Student: The target is a DUF3077 domain-containing protein from Xylella fastidiosa.

Target sequence: MSKLSVLDIDPLFAHQYISCMNISVSNLESTVEAIQGALVLMFRVASKASDNKILDKVHLMYMSSLDIVSEIEEVKQYLSSLSSVYSISDI

Starting antibody Fv: VH: QVQLVQSGAEVKKPGASVKVSCKASGYTFTDYFMHWVRQAPGQGLEWMGYIFPQLDFTKYNEKFRGKATMTSDTSASTAYMELSSLRSDDTAVYYCARSEQIKSKEIYWGQGTTVTVSS VL: DIVMTQSPSTLSASVGDRVTITCKASQDIEDYLAWYQQKPGKAPKLLISDATTLASGVPSRFSGSGSGTEFTLTISSLQPDDFATYFCQQTYSSPLTFGQGTKLEIK

Predicted complex (target, then binder):
């Protein structure tokens, strides 16, 4: 079977695309982790102070960050699958 | 369908301990606050504290610090409350309740667990 | 701790009556107040959040008003199903304190 392309693009560009996306996803993951660290600190401090206004807002932001992490993981899995297709299929 | 099912009634002697469970279903257990509220016979409601399972974080009403220990098992979607050194005035119905936020427009309650402490 | 004081402690009324229960907070809690209904042997049921917002599935004869330190639950035309105990709760600051309750009895 000739090459299957998951993307309708030039295979060389596909490798460059996947490489760029992997680096970008790694950077995004690190940024989200830093945001989560700040939110956890705010959660603990607001709860200690019994400031439920801040606590409820921080909780919502933290839950949103978990959704972002879930989406990041899906993108990582997709990029891994795409890498396999182009690595296996190229010759 | 959100559902909270609590463990059965308990009869204990003074000085004993009891662990009440609250099994959650129909939602993502770790995303919500789980509160514990008690009600002594013929009395009003008393907030004991909450746990936030995602962070394994607990906030106690200081009245119950040292008396109550709140924990959770995220793999079983179950919250626990342990009462130690039981006294007759710990006799009450104990409720778990789930809220999305502390200032929640939606809250779900367990059916209650009666704990009776008698000599 | 924020003390929540309800009045009256007991209220006798007939079907069709308009009833009012008040709740006073020991400090300004803005609109961080909930109202609950509880029947014997059952868990509390949320009626009102944010002082005025009717919870899902609660009949429109229930209404809440107030802000700051004084709050009111009103039942515009009492029905047989409404005989119960009512609690306010502040959610402004932990511990999340309840009022002592108001028992609504049939006259």
């Amino acid at each position: 079977m000739s090459k299957l392309s998951v993307l309708d693009i030039d295979p060389l560009f596909a490798h460059q695309y996947i490489s760029c996306m992997n680096i970008s996803v790694s950077n995004l993951e690190s940024t989200v982790e830093a945001i989560q660290g700040a939110l956890v600190l705010m959660f603990r401090v607001a709860s200690k102070a019994s400031d439920n206004k801040i606590l409820d807002k921080v909780h919502l932001m933290y839950m949103s960050s978990l959704d972002i992490v879930s989406e990041i993981e899906e993108v990582k899995q997709y990029l891994s699958s795409l890498s396999s297709v182009y690595s296996i299929s190229d010759i | 369908q959100v559902q909270l099912v609590q463990s059965g009634a308990e009869v204990k002697k003074p000085g004993a301990s009891v662990k009440v469970s609250c099994k959650a279903s129909g939602y993502t257990f770790t995303d919500y606050f789980m509160h514990w509220v008690r009600q002594a016979p013929g009395q009003g409601l008393e907030w004991m504290g909450y746990i936030f399972p995602q962070l394994d974080f607990t906030k106690y009403n200081e009245k119950f610090r040292g008396k109550a220990t709140m924990t959770s098992d995220t793999s079983a979607s179950t919250a626990y409350m342990e009462l130690s050194s039981l006294r007759s005035d710990d006799t009450a119905v104990y409720y778990c309740a789930r809220s999305e936020q502390i200032k929640s427009k939606e809250i779900y309650w367990g059916q209650g667990t009666t704990v009776t402490v008698s000599s | 701790d924020i003390v929540m004081t309800q009045s009256p402690s007991t209220l006798s009324a007939s079907v069709g009556d308009r009833v009012t229960i008040t709740c006073k907070a020991s400090q300004d809690i803005e609109d961080y107040l909930a109202w609950y209904q509880q029947k014997p042997g059952k868990a509390p049921k949320l009626l009102i959040s944010d002082a005025t917002t009717l919870a899902s599935g609660v009949p429109s004869r229930f209404s809440g008003s107030g802000s700051g330190t004084e709050f009111t639950l009103t039942i515009s035309s009492l029905q047989p199903d409404d005989f119960a105990t009512y609690f306010c709760q502040q959610t402004y600051s932990s511990p999340l304190t309840f009022g002592q309750g108001t028992k609504l009895e049939i006259k």

Tutor: The structures and binding effects here may be plausible, but they are computed, not measured.

Student: Numbering each chain sequentially, what does light-chain S94H do to the starting design?

Tutor: It scores far below the start, which remains our baseline. Ser94, in CDR-L3, hydrogen-bonds through its backbone to target Ser50. Histidine may be too bulky there, but the variant cannot be placed reliably on the target, so that is an inference.

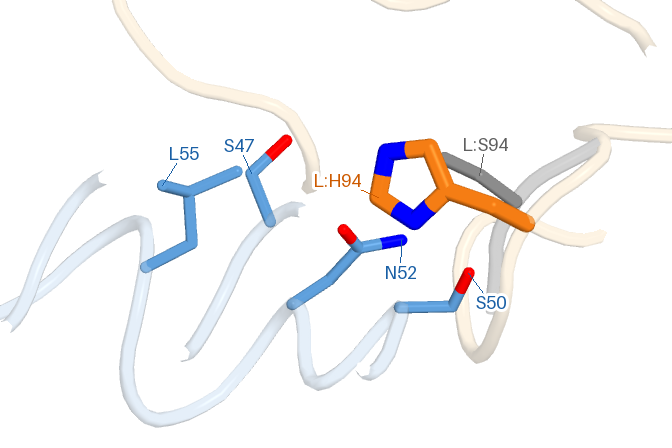
Light-chain S94H is laid onto the earlier pose, with the old side chain gray, the new one orange, and target Ser47, Ser50, Asn52 and Leu55 blue. Only one of the repeated predictions is pictured each time, with dashes for its possible hydrogen bonds; the text goes by what most predictions agree on, which may be fewer bonds.

Student: What about heavy-chain Q54K, in CDR-H2?

Tutor: The design scores level with the baseline, so glutamine stays. Both side chains rest against target Tyr62, and the added charge brings no apparent benefit.

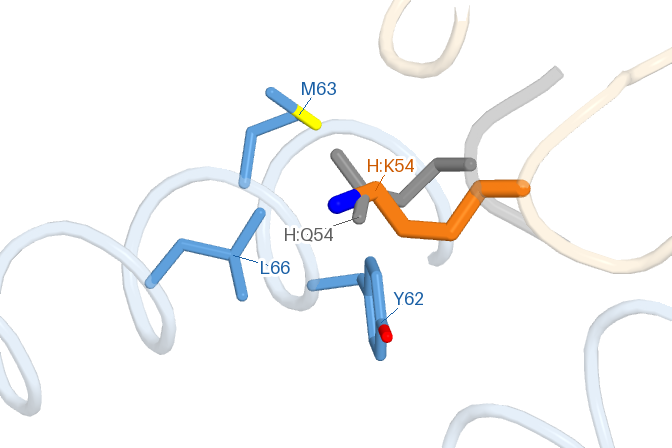
Heavy-chain Q54K is shown with target Tyr62, Met63 and Leu66.

Student: And heavy-chain D31A, in CDR-H1?

Tutor: That is computed to be neutral and is not kept. Alanine gives up aspartate's contact with target Met63 but preserves the backbone hydrogen bond to target His59, suggesting that the side chain contributes little.

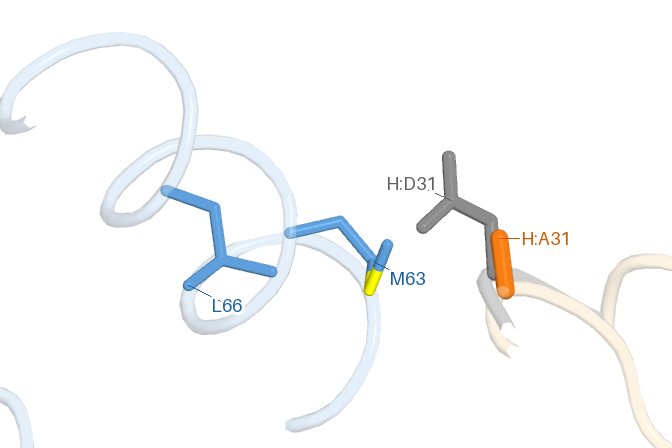
Heavy-chain D31A appears beside target Met63 and Leu66.

Student: How does light-chain E30W fare?

Tutor: The modelled interface deteriorates sharply. Glu30, in CDR-L1, forms a salt bridge with target Lys53, which uncharged tryptophan cannot do. Either the lost charge or the added bulk could be responsible, and the variant's pose is too uncertain to tell.

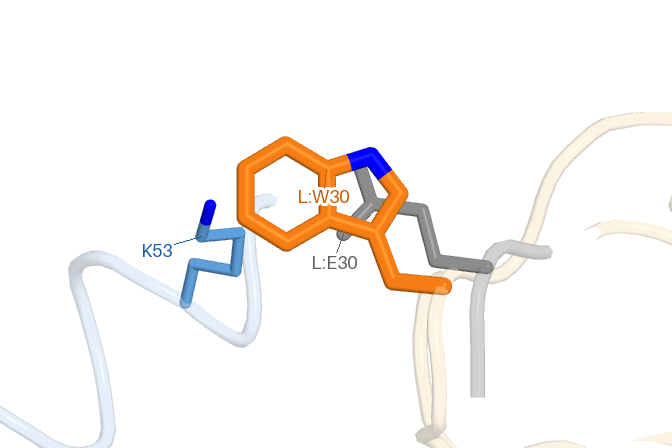
Light-chain E30W is drawn with target Lys53.

Student: What happens with light-chain L96W, in CDR-L3?

Tutor: It is computed to be strongly unfavorable. Leucine only grazes target Asn52, yet with tryptophan no dependable pose emerges. A faint contact may not mean that there is room for a large ring.

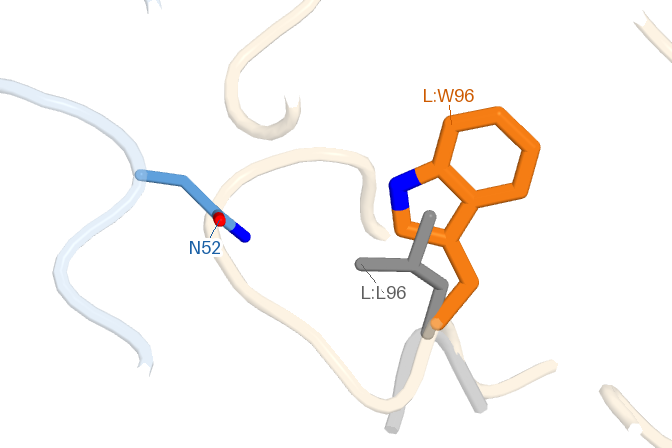
Light-chain L96W is overlaid on the earlier pose near target Asn52.

Student: What does heavy-chain Q54R give?

Tutor: This design scores above the baseline and replaces it. Arginine keeps the contact with target Tyr62 and also reaches target Leu66. Since lysine makes no difference, the gain probably comes from arginine's reach and broad guanidinium group more than from positive charge alone.

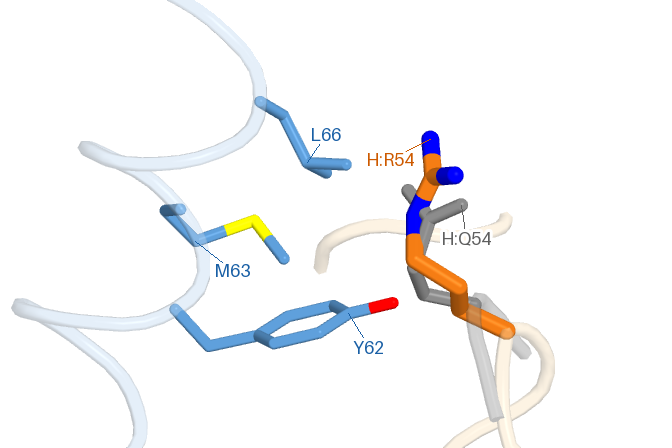
Heavy-chain Q54R is shown alongside target Tyr62, Met63 and Leu66.

Student: With that arginine in place, how does light-chain S94L do?

Tutor: It scores below the new baseline. Serine's backbone bonds to target Ser50, whereas the leucine variant has no trustworthy pose from which to read contacts. Together with histidine, it suggests a preference for a small residue.

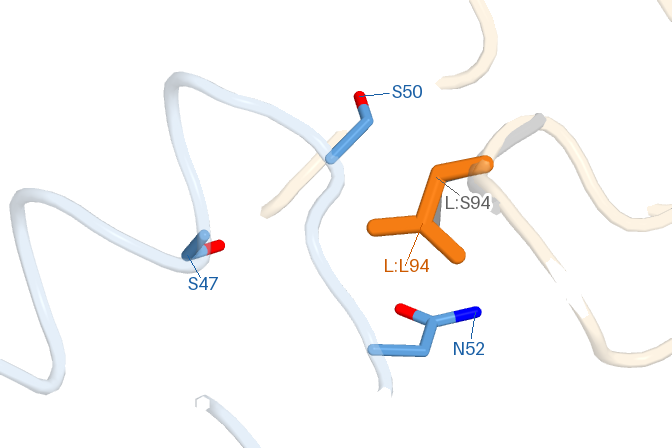
Light-chain S94L appears with target Ser47, Ser50 and Asn52.

Student: And heavy-chain D31W?

Tutor: The design scores about the same, so aspartate stays. Tryptophan retains the backbone bond to target His59 and the contact with Met63, and adds one with target Leu66. With alanine also neutral, this position seems tolerant of size, and an extra contact need not help.

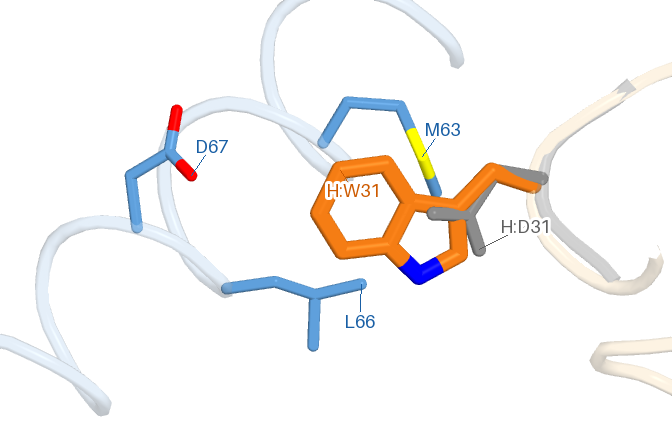
Heavy-chain D31W is drawn beside target Met63, Leu66 and Asp67.

Student: What about heavy-chain I102P, in CDR-H3?

Tutor: The modelled interface deteriorates severely. Ile102 lies against target Asn52 and Asp56, and its backbone hydrogen-bonds to that aspartate. Proline lacks an amide hydrogen and constrains the loop, so it may break this arrangement, though its pose is too doubtful to confirm that.

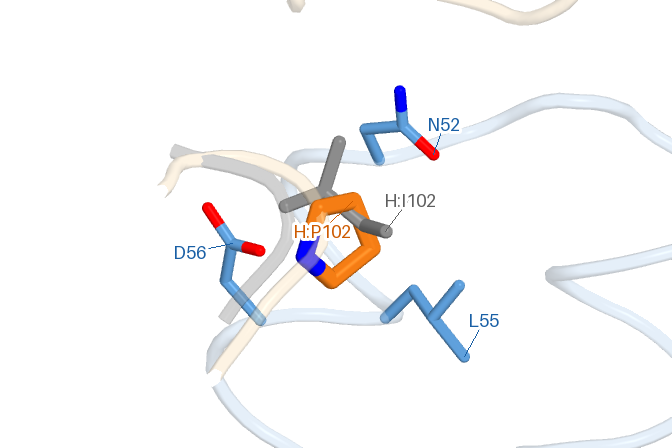
Heavy-chain I102P is shown with target Asn52, Leu55 and Asp56.

Student: How does heavy-chain Y50F compare?

Tutor: It is computed to be neutral and is not carried forward. Removing the hydroxyl costs this CDR-H2 residue its hydrogen bond to target Ser47, while the ring now meets target Leu55. The two effects may offset each other.

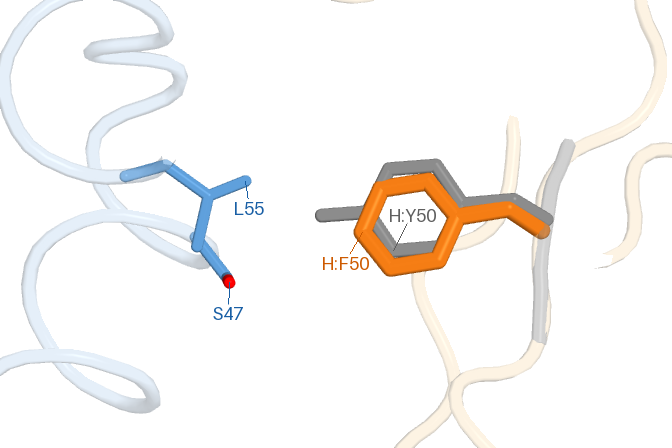
Heavy-chain Y50F appears near target Ser47 and Leu55.

Student: What does light-chain Y32K do, in CDR-L1?

Tutor: That change is computed to be unfavorable. Tyrosine lies against target Lys53, but lysine scarcely reaches it, and elsewhere heavy-chain Leu55 loses a backbone hydrogen bond to target Arg44. Losing the ring and bringing like charges together are both plausible costs.

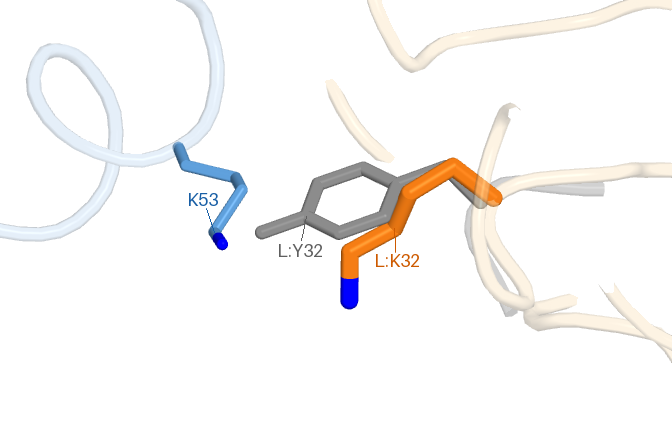
Light-chain Y32K is drawn next to target Lys53.

Student: And light-chain Y32W?

Tutor: The modelled interface improves, making this the baseline. Tryptophan keeps the contact with target Lys53 and extends to its neighbors Asn52 and Asp56, while heavy-chain Ile102 gains contact with target Leu55. The order of lysine, tyrosine and tryptophan suggests that this stretch of helix rewards a broad aromatic face.

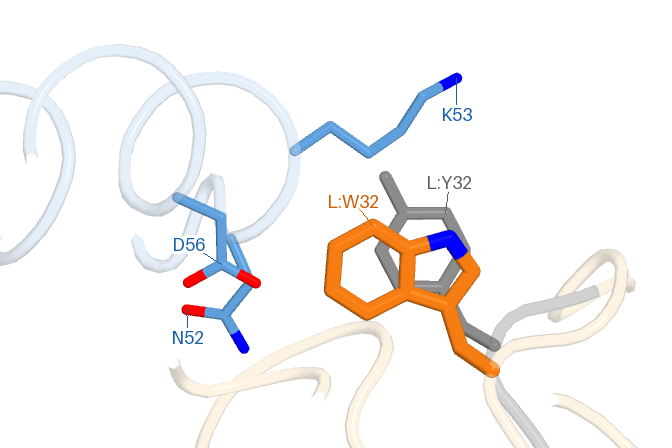
Light-chain Y32W is shown with target Asn52, Lys53 and Asp56.

Student: What happens with heavy-chain F57I, in CDR-H2?

Tutor: It is computed to be favorable and joins the baseline. Isoleucine still touches target Phe43 and Arg44, but no longer Ser47. Elsewhere, new packing appears between heavy-chain Tyr50 and target Leu55, heavy-chain Gln101 and target His59, and light-chain Ser94 and target Ser50. Perhaps the smaller side chain lets several loops settle closer.

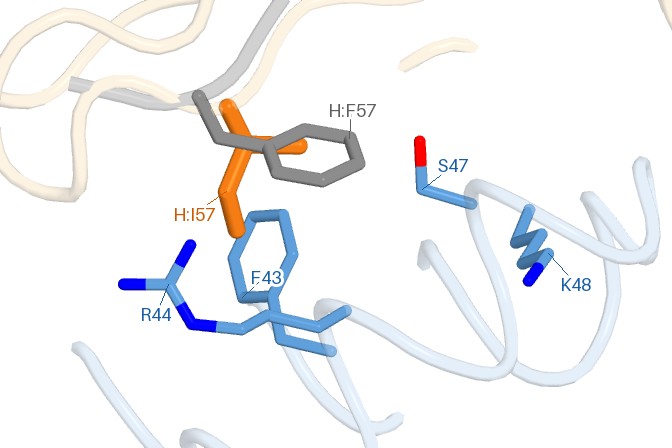
Heavy-chain F57I appears with target Phe43, Arg44, Ser47 and Lys48.

Student: How about heavy-chain Q101G, in CDR-H3?

Tutor: It scores on a par with the baseline, and glutamine is retained. Glutamine hydrogen-bonds to the backbone of target Asp56 and leans on both that residue and target His59, while glycine only brushes them. The contacts don't explain why this loss is tolerated.

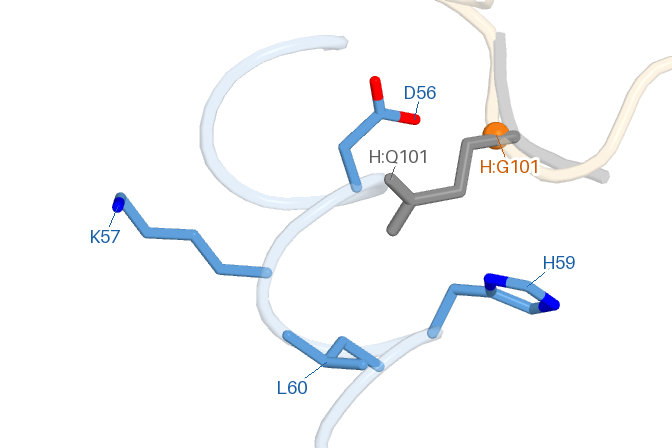
Heavy-chain Q101G is drawn with target Asp56, Lys57, His59 and Leu60.

Student: What does heavy-chain L55Q give?

Tutor: The design scores far below the baseline. This CDR-H2 leucine nestles against target Val40, Phe43 and Tyr62. Glutamine keeps the valine contact and the backbone bond to target Arg44, but loses both aromatic partners, so a polar amide seems ill suited to this hydrophobic patch. Heavy-chain Phe33 and Gln101 also part from target His59, and heavy-chain Arg54 from target Leu66, although Gln101 picks up target Leu60.

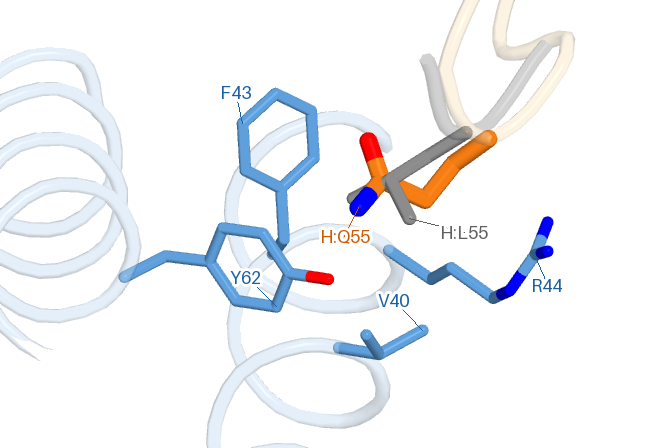
Heavy-chain L55Q is shown beside target Val40, Phe43, Arg44 and Tyr62.

Student: And light-chain S94L on the present baseline?

Tutor: Here it is computed to be strongly unfavorable. Leucine touches target Ser50 and Asn52, but serine's backbone hydrogen bond to Ser50 is gone, as is the bond from light-chain Ser93 to that target residue's backbone. The larger side chain probably nudges the loop out of place, which would fit the earlier leucine and histidine results too.

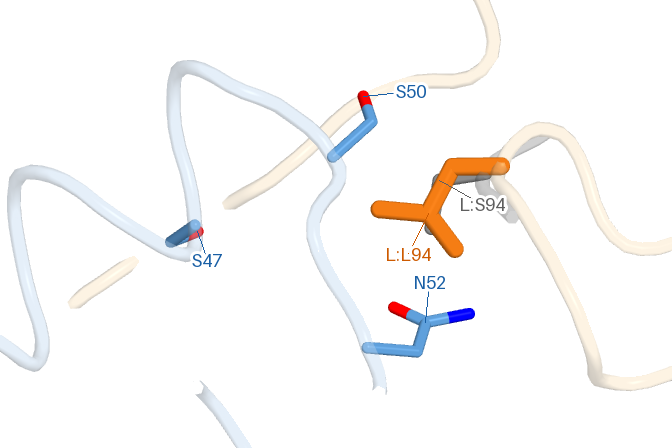
Light-chain S94L is drawn alongside target Ser47, Ser50 and Asn52.

Student: Which design is best overall?

Tutor: The one carrying heavy-chain Q54R and F57I with light-chain Y32W. It scores far above the start, and its interface is predicted with moderate confidence.

Its sequence: VH: QVQLVQSGAEVKKPGASVKVSCKASGYTFTDYFMHWVRQAPGQGLEWMGYIFPRLDITKYNEKFRGKATMTSDTSASTAYMELSSLRSDDTAVYYCARSEQIKSKEIYWGQGTTVTVSS VL: DIVMTQSPSTLSASVGDRVTITCKASQDIEDWLAWYQQKPGKAPKLLISDATTLASGVPSRFSGSGSGTEFTLTISSLQPDDFATYFCQQTYSSPLTFGQGTKLEIK

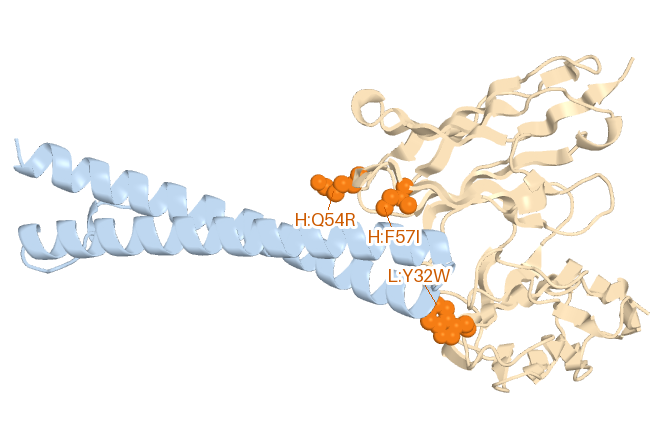
The whole final complex shows the target in pale blue and the binder in pale orange, with side chains that differ from the start as orange spheres.

Student: So what does this target want from a binder?

Tutor: The predictions favor hydrophobic cover around target Val40, Phe43 and Tyr62, with leucine at heavy-chain 55 and isoleucine over phenylalanine at 57, plus arginine at heavy-chain 54 to reach target Leu66. Around target Lys53, they favor glutamate at light-chain 30 and a broad aromatic at 32. They also favor preserving backbone hydrogen bonds, from a small serine at light-chain 94 to target Ser50 and from heavy-chain Ile102 to target Asp56.

Heavy-chain 31, 50 and 101 tolerate the changes tried. The things to avoid, on these predictions, are a polar residue at heavy-chain 55, proline at heavy-chain 102, lysine at light-chain 32, and bulkier replacements at light-chain 30, 94 and 96.